The starting design is a 113-residue nanobody with no reliably modelled position on its target, an LprI family lysozyme inhibitor from Sphingomonas (possibly one domain of it). All structures here are computed, and each effect on binding is a judgement from the modelled interface, not a measurement.

Target: MIWLALFLAQADGVERTKEDEAFCSSDKSGQPYRFCMADREHARAERQLVVAFARARRAAVEQKRRIDAFRRSTGDVTLLGNPMLVLETSQRVWERSFRADCHLLGLASATGNAGTEGVTASLKCEVDRIQQRVQFLEQAF

Starting nanobody: DVQLQASGGGSVQAGGSLRLSCVASQNISSFIRVGWYRQVPGSQRERVALIFSDVSLLAGSVEGRFTISRDNAKNSIYLQMNNLKPEDSAVYYCRAEGLDRYWGQGTQVTVSS

Predicted structure:
């Protein structure tokens, strides 16, 4: 049910936002507040990524077992490669890419202060990339 | 490969102070972010403080009580912890982030009421 899933995601997102606001409550309009909010969202995205990657790794192990069983039963090799190794390589390349991009965005967003606005922009950039990666990992397996 | 060695933990009474140190095996000025995390058993690690470029940023729960700094000449990152509370008790880890991420071994901080 796509509409039910959208309602549940919206409600969960609102509840998470309220929790973060309570945690970060010293000054909702100031830069320390924006950093606190971005940092909490980033930590949540990182935890989501850990879960998604663990699931993807288990699926890759199972796919390796299916490939090996097919090779044994048929004597033919029609599918080559190690899905676990490819997954791990893909993850490492992706991590280096988004960190470089988000560091560059943080520098490009710096003002004469060069400070918290650049850090906040970098963190939000990373959140967006991590969320896209979570979706990719969930769809690929 | 980069190694990070964290030290300086210990037991203190509430209201006390501790200074954590983290020494890197390589030049820390090449990392885009360096920082401190903490973890209690059964919970996720949480970010306590970080340095991005020359800007220090602290989690709200420790703002005003903790200070992060670095000394590039000594390849070291420091966490000064003042007015410690029992809820600050955790294993503290330093972290360096560049194109790759590295963790230090933890150092235990225990704050008694």
């Amino acid at each position: 049910m796509i509409w039910l899933a959208l309602f549940l995601a919206q409600a969960d997102g609102v509840e998470r936002t309220k929790e973060d606001e309570a945690f970060c409550s010293s000054d909702k309009s100031g830069q320390p507040y924006r950093f606190c909010m971005a940092d909490r969202e980033h930590a949540r995205a990182e935890r989501q990524l850990v879960v998604a990657f663990a699931r993807a790794r288990r699926a890759a192990v199972e796919q390796k077992r299916r490939i090996d069983a097919f090779r044994r039963s048929t004597g033919d090799v029609t599918l080559l490669g190690n899905p676990m190794l490819v997954l791990e390589t893909s993850q490492r390349v992706w991590e280096r890419s988004f960190r470089a991009d988000c560091h560059l965005l943080g520098l490009a967003s710096a003002t004469g202060n060069a400070g918290t606005e650049g850090v906040t922009a970098s963190l939000k950039c990373e959140v967006d990339r991590i969320q896209q990666r979570v979706q990719f990992l969930e769809q690929a397996f | 490969d980069v190694q990070l060695q964290a030290s300086g933990g210990g037991s203190v009474q509430a209201g006390g102070s501790l200074r954590l140190s983290c020494v890197a095996s390589q030049n820390i000025s090449s990392f885009i972010r360096v920082g401190w995390y903490r973890q209690v058993p059964g919970s996720q690690r949480e970010r306590v403080a970080l340095i991005f470029s020359d800007v220090s940023l602290l989690a709200g729960s420790v703002e005003g009580r903790f200070t992060i700094s670095r000394d590039n000449a000594k390849n070291s990152i420091y966490l000064q912890m003042n007015n410690l509370k029992p809820e600050d008790s955790a294993v503290y880890y330093c972290r360096a982030e560049g194109l790759d991420r590295y963790w230090g071994q933890g150092t235990q901080v225990t704050v008694s009421s």

Numbering runs sequentially along each chain, not by an antibody scheme. Every mutation is in the binder, and each variant is compared with the reference, the best design so far.

## Replacing two arginines

What do Arg33→Tyr in CDR1 and Leu99→Gln and Arg101→Glu in CDR3 achieve, when the old residues have no dependable contacts?

The variant is predicted to impair binding. It has no settled pose either, so contacts cannot explain why.

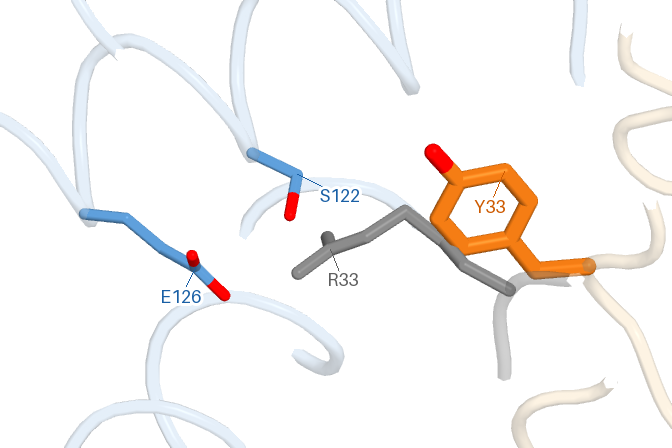
Arg33→Tyr with target Ser122 and Glu126; close-ups show the old side chain in gray, the new one in orange and target residues in blue. Only one of the repeated predictions is pictured each time, with dashes for its possible hydrogen bonds; only those that persist from model to model count as bonds in the text.

## Exchanging CDR2 leucines

Again without known contacts, how do Leu50→Met and Leu57→Phe in CDR2 fare with Gly98→Gln in CDR3?

Predicted affinity is about the same, and the reference stays. A pose does emerge: Met50 rests on target Phe35, Phe57 on target Phe35, Thr116 and Val119, and Gln98 grazes target Arg99. Covering this largely nonpolar patch is apparently not enough here.

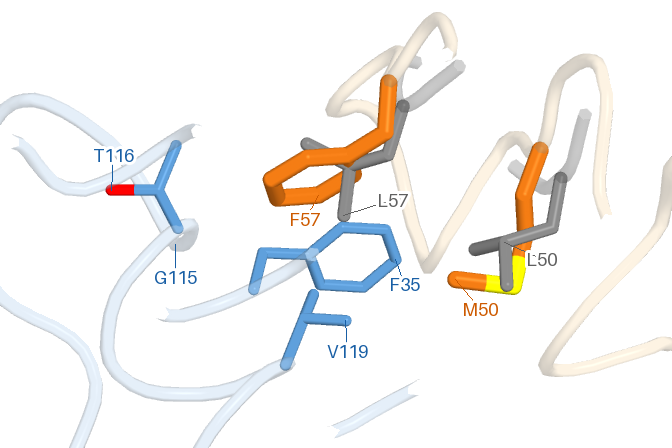
Leu57→Phe and Leu50→Met with target Phe35, Thr116 and Val119.

## A shift toward positive charge

Phe52→Arg in CDR2 comes with Leu99→Phe and Asp100→Gly in CDR3, all at positions without established partners. How does the added net charge play out?

The combination is predicted to be damaging. Its placement is uncertain, leaving the cause open.

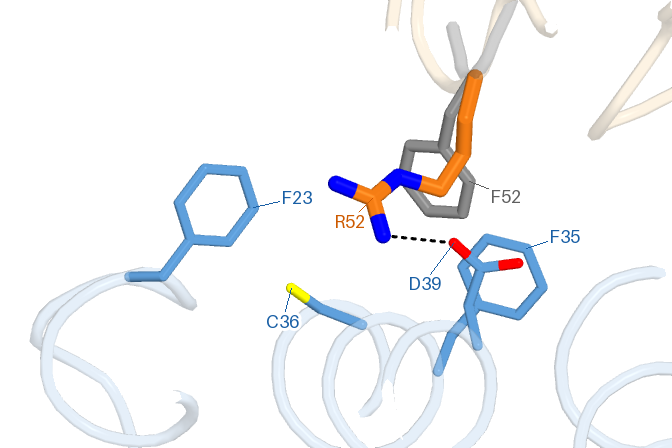
Phe52→Arg with target Phe23, Phe35 and Asp39, the old binder overlaid on the new pose.

## Alanine in CDR3

Arg101 also lacks a defined partner. What does Arg101→Ala do alone?

Predicted affinity is far higher, and this variant becomes the reference. The nanobody now has a defined pose, with Ala101 against target Arg99. A long, positive side chain may have crowded or repelled that arginine, whereas a methyl group can sit beside it.

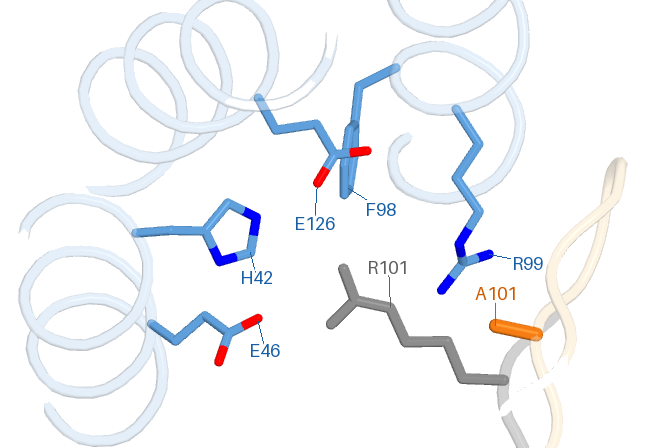
Arg101→Ala with target His42, Glu46, Phe98, Arg99 and Glu126.

## Reshaping CDR2

Binder Leu50 lies on target Phe35 and Val119, binder Ser53 grazes target Leu107, and binder Leu57 contacts target Gln31, Phe35, Thr116 and Val119. What follows from Leu50→His, Ser53→Leu and Leu57→Phe?

Together they are predicted to improve binding, and all three carry forward. His50 hydrogen-bonds to target Asp39, Leu53 meets target Val119, and Phe57 spans target Phe35, Asp39, Val119 and Leu123.

The pose shifts, and binder framework residues Tyr37, Gln44 and Arg47 gain hydrogen bonds to target Glu46, the target Arg47 backbone and target His42, respectively. Some contacts go, including binder Arg33's bond to target Ser122. Pairing the target's acid while covering its nonpolar neighbours probably helps, though no single mutation can take the credit.

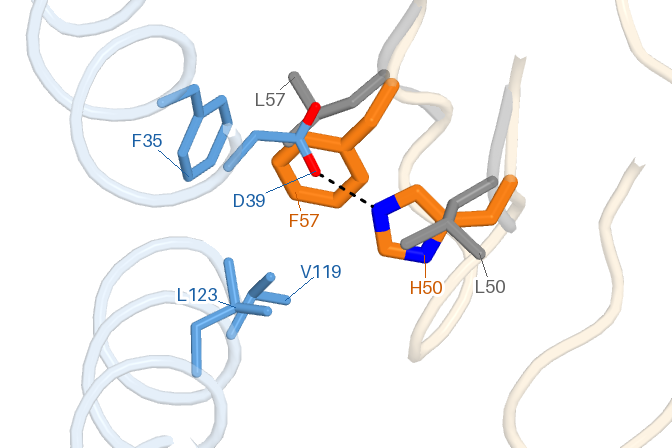
Leu57→Phe and Leu50→His with target Phe35, Asp39, Val119 and Leu123, the old binder overlaid on the new pose.

## Tryptophan and two charges

Binder Phe52 sits on target Ser122 and Leu123, and binder Leu53 on target Val119. Binder Leu99 lies against target Arg96 and Ala100, its backbone bonded to target Arg99. How does this surface respond to Phe52→Trp, Leu53→Glu and Leu99→Lys?

Predicted affinity falls sharply, and no dependable pose remains. Plausibly, glutamate suits the valine poorly, lysine is repelled by the arginines, or tryptophan is too bulky.

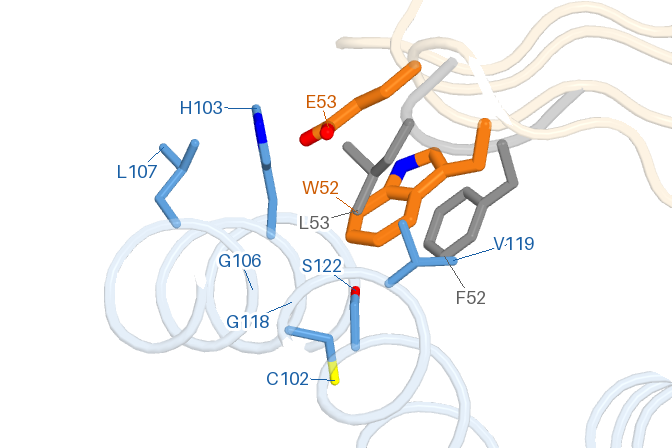
Phe52→Trp and Leu53→Glu with target His103, Leu107, Val119 and Ser122, the variant overlaid on the earlier pose.

## Neighbouring arginines

Arg95 in CDR3 sits close to the like-charged target Arg99. What is the effect of Arg95→Tyr?

It is predicted to impair binding. Tyr95 finds no lasting partner, and the pose moves. CDR2 gains some packing, but binder Tyr37 and Gln44 lose their hydrogen bonds. Arg95 may help hold the binder's orientation despite the apparent repulsion.

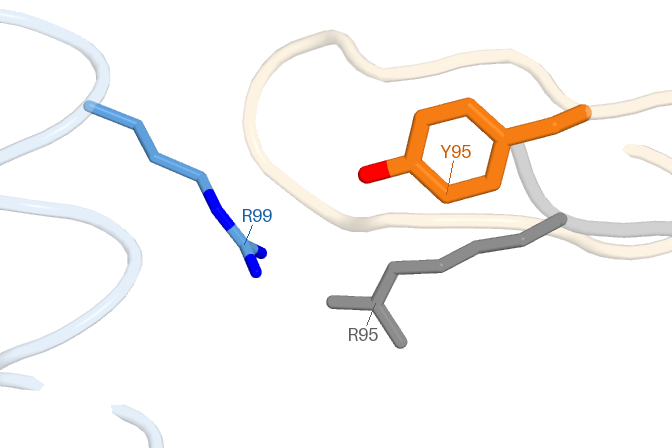
Arg95→Tyr with target Arg99.

## Three conservative swaps

In CDR2, Val55 contacts target Phe35 and Val119, and Leu58 brushes target Asp39. In CDR3, Asp100 forms a salt bridge with target Arg96. What comes of Val55→Leu, Leu58→Met and Asp100→Asn?

The set is predicted to be severely damaging. Leu55 and Met58 keep the same partners, but Asn100 only skims target Arg96 and Arg99. The lost salt bridge is the likeliest cause, although it is not tested alone.

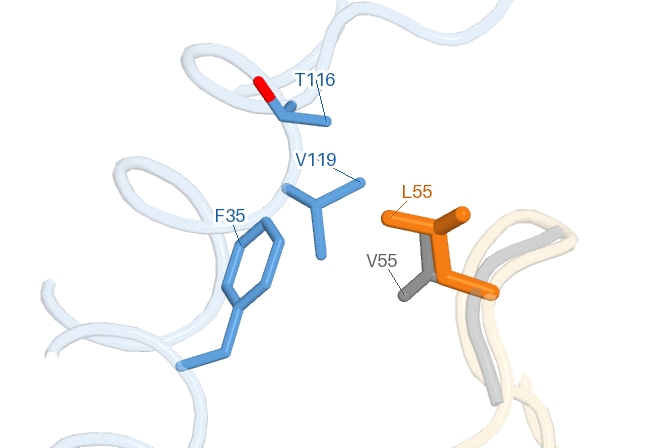
Val55→Leu with target Phe35, Thr116 and Val119.

## Arginine facing an aspartate

Binder Ile32 rests on target His103, binder His50 bonds to target Asp39, and binder Leu53 covers target Val119. Where do Ile32→Val, His50→Arg and Leu53→Ala lead?

Predicted affinity is much lower, and the pose becomes uncertain. Arginine could pair with the aspartate in principle, but may be too long here, while the other two mutations remove packing surface.

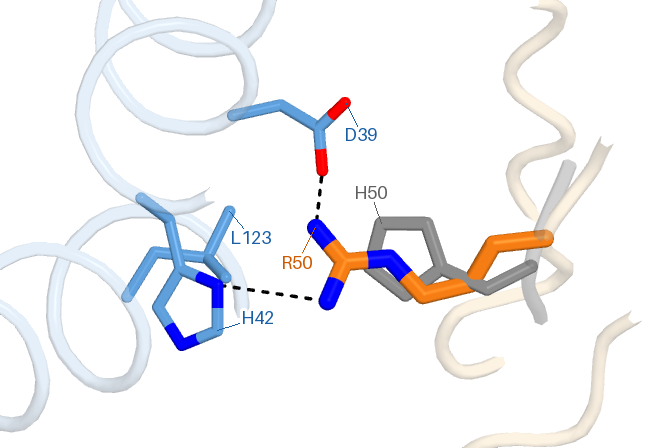
His50→Arg with target Asp39, His42 and Leu123.

## A ring at position 101

Binder Ala101 now only brushes target Arg99. How does Ala101→Phe compare?

It is predicted to impair binding greatly. The ring reaches target Glu95 and binder Leu53 gains target His103, but binder Leu99 leaves target Ala100. Bulk probably displaces CDR3, consistent with alanine also outdoing arginine here.

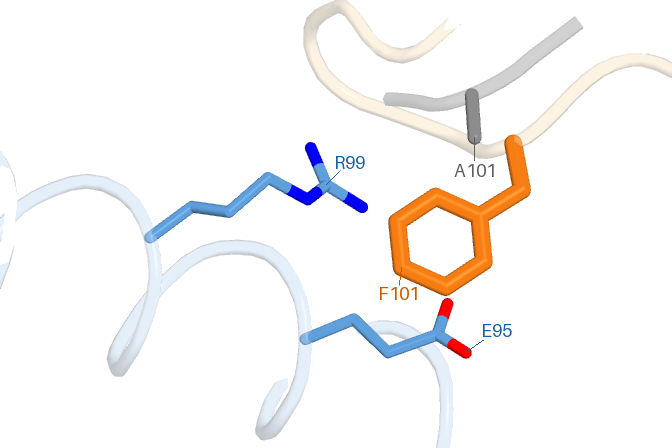
Ala101→Phe with target Glu95 and Arg99.

## Leucine, glycine and asparagine

Binder Phe57 covers the patch around target Phe35, binder Asp100 pairs with target Arg96, and binder Ala101 grazes target Arg99. What happens with Phe57→Leu, Asp100→Gly and Ala101→Asn?

The variant has far lower predicted affinity and no reliable placement. Removing the ring, removing the charge and enlarging position 101 could each contribute.

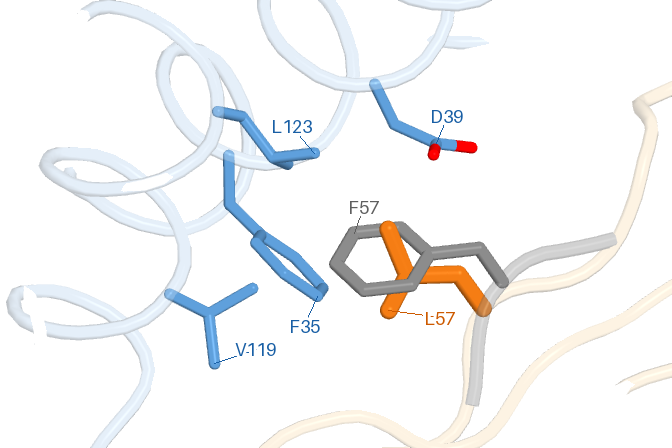
Phe57→Leu with target Phe35, Asp39, Val119 and Leu123.

## Moving a negative charge

Binder Phe57 and Asp100 hold those same contacts, and binder Gly98 lightly touches target Arg99. What about Phe57→Glu, Gly98→Pro and Asp100→Gly?

These are predicted to be highly damaging, with no clear pose. Glutamate would face nonpolar residues and the acidic target Asp39, proline may distort CDR3, and glycine cannot form the salt bridge.

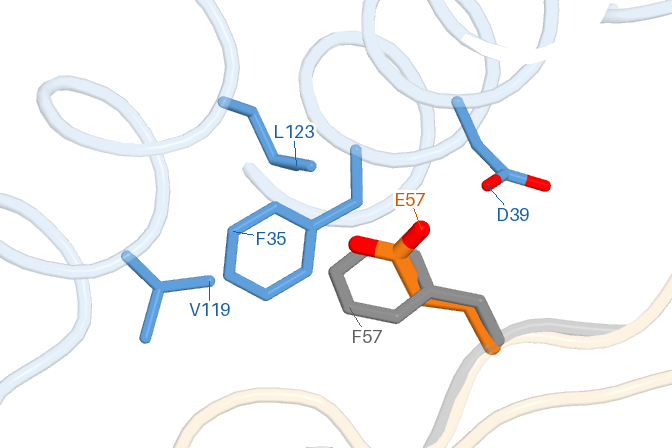
Phe57→Glu with target Phe35, Asp39, Val119 and Leu123, the variant overlaid on the earlier pose.

## Polar groups in CDR1 and CDR2

Binder Ile32 contacts target His103, binder Phe52 target Ser122 and Leu123, and binder Val55 target Phe35 and Val119. How are Ile32→Asn, Phe52→Tyr and Val55→His received?

They are predicted to be advantageous, giving a new reference. All three keep their packing. Asn32 adds a hydrogen bond to target His103, while Tyr52 reaches target Val119 and bonds to target Ser122 and Glu126. Binder Glu63 also meets target Phe23. The shared gain probably comes from adding hydrogen bonds without giving up packing.

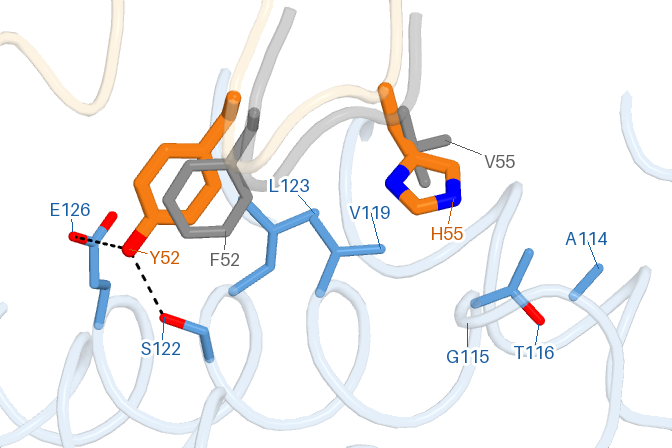
Phe52→Tyr and Val55→His with target Thr116, Val119, Ser122, Leu123 and Glu126.

## Three aliphatic side chains

Binder Asn32 and Tyr52 make the bonds just described, and binder Leu99 still lies on target Arg96 and Ala100. What results from Asn32→Ile, Tyr52→Leu and Leu99→Ala?

Predicted affinity drops steeply, and the binder shifts. Ile32 makes only glancing contacts, Leu52 moves toward target Phe35 and Asp39, and Ala99 meets target His103 and forms a backbone bond with target Ala100. These contacts seem a poor trade for the side-chain hydrogen bonds and the leucine's packing.

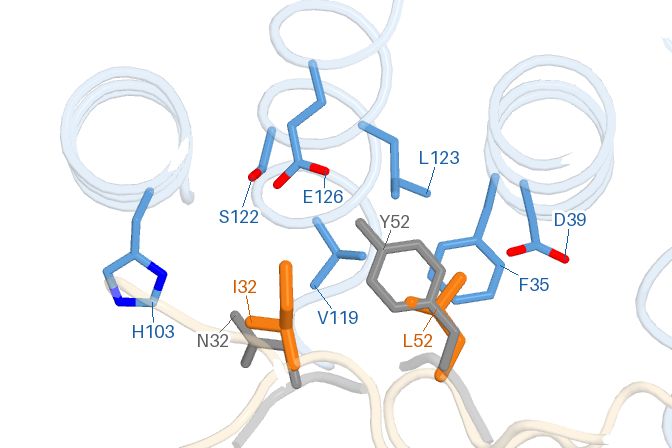
Tyr52→Leu and Asn32→Ile with target Phe35, Asp39, His103, Ser122 and Glu126, the old binder overlaid on the new pose.

## Glutamine at position 50

Binder His50 hydrogen-bonds to target Asp39. What does His50→Gln change?

This one mutation is predicted to impair binding severely. Gln50 scarcely reaches the aspartate, the pose moves, and binder Arg47 loses its hold on target His42, Ala43 and Glu46. Glutamine can donate hydrogen bonds too, so histidine's rigid geometry probably matters.

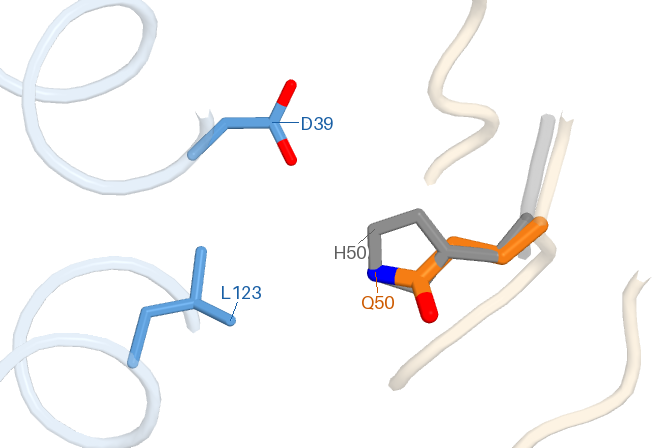
His50→Gln with target Asp39 and Leu123.

## What the target wants

The best design carries Ile32→Asn, Leu50→His, Phe52→Tyr, Ser53→Leu, Val55→His, Leu57→Phe and Arg101→Ala. Its interface is confidently modelled, and its predicted affinity is far above the start's.

Final nanobody: DVQLQASGGGSVQAGGSLRLSCVASQNISSFNRVGWYRQVPGSQRERVAHIYLDHSFLAGSVEGRFTISRDNAKNSIYLQMNNLKPEDSAVYYCRAEGLDAYWGQGTQVTVSS

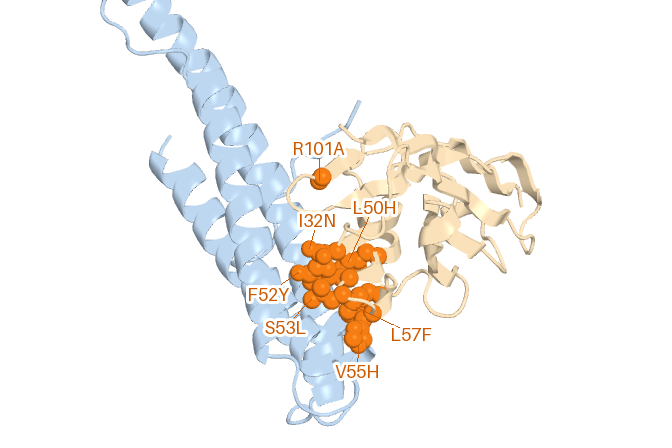
The final complex, with the target in pale blue, the binder in pale orange and side chains that differ from the start as orange spheres.

On this mostly helical site, the predictions favor covering target Phe35, Val119 and Leu123 with rings and nonpolar side chains, here binder Tyr52, Leu53, His55 and Phe57. Around that patch they favor well-placed polar partners: binder His50 for target Asp39, Tyr52's hydroxyl for target Ser122 and Glu126, and binder Asn32 for target His103.

The target's acids meet binder Tyr37 and Arg47 (at Glu46) and binder Arg33 (at Glu126). Its arginines meet CDR3 acids, with binder Asp100 pairing with target Arg92 and Arg96 and binder Glu97 with target Arg99, while binder Leu99 packs alongside.

Single mutations give the firmest guidance: the predictions favor a small residue at binder position 101, histidine over glutamine at 50, and arginine over tyrosine at 95. Combined mutations suggest, less certainly, avoiding charges at binder positions 53 and 57, replacing Leu99, or removing Asp100's negative charge.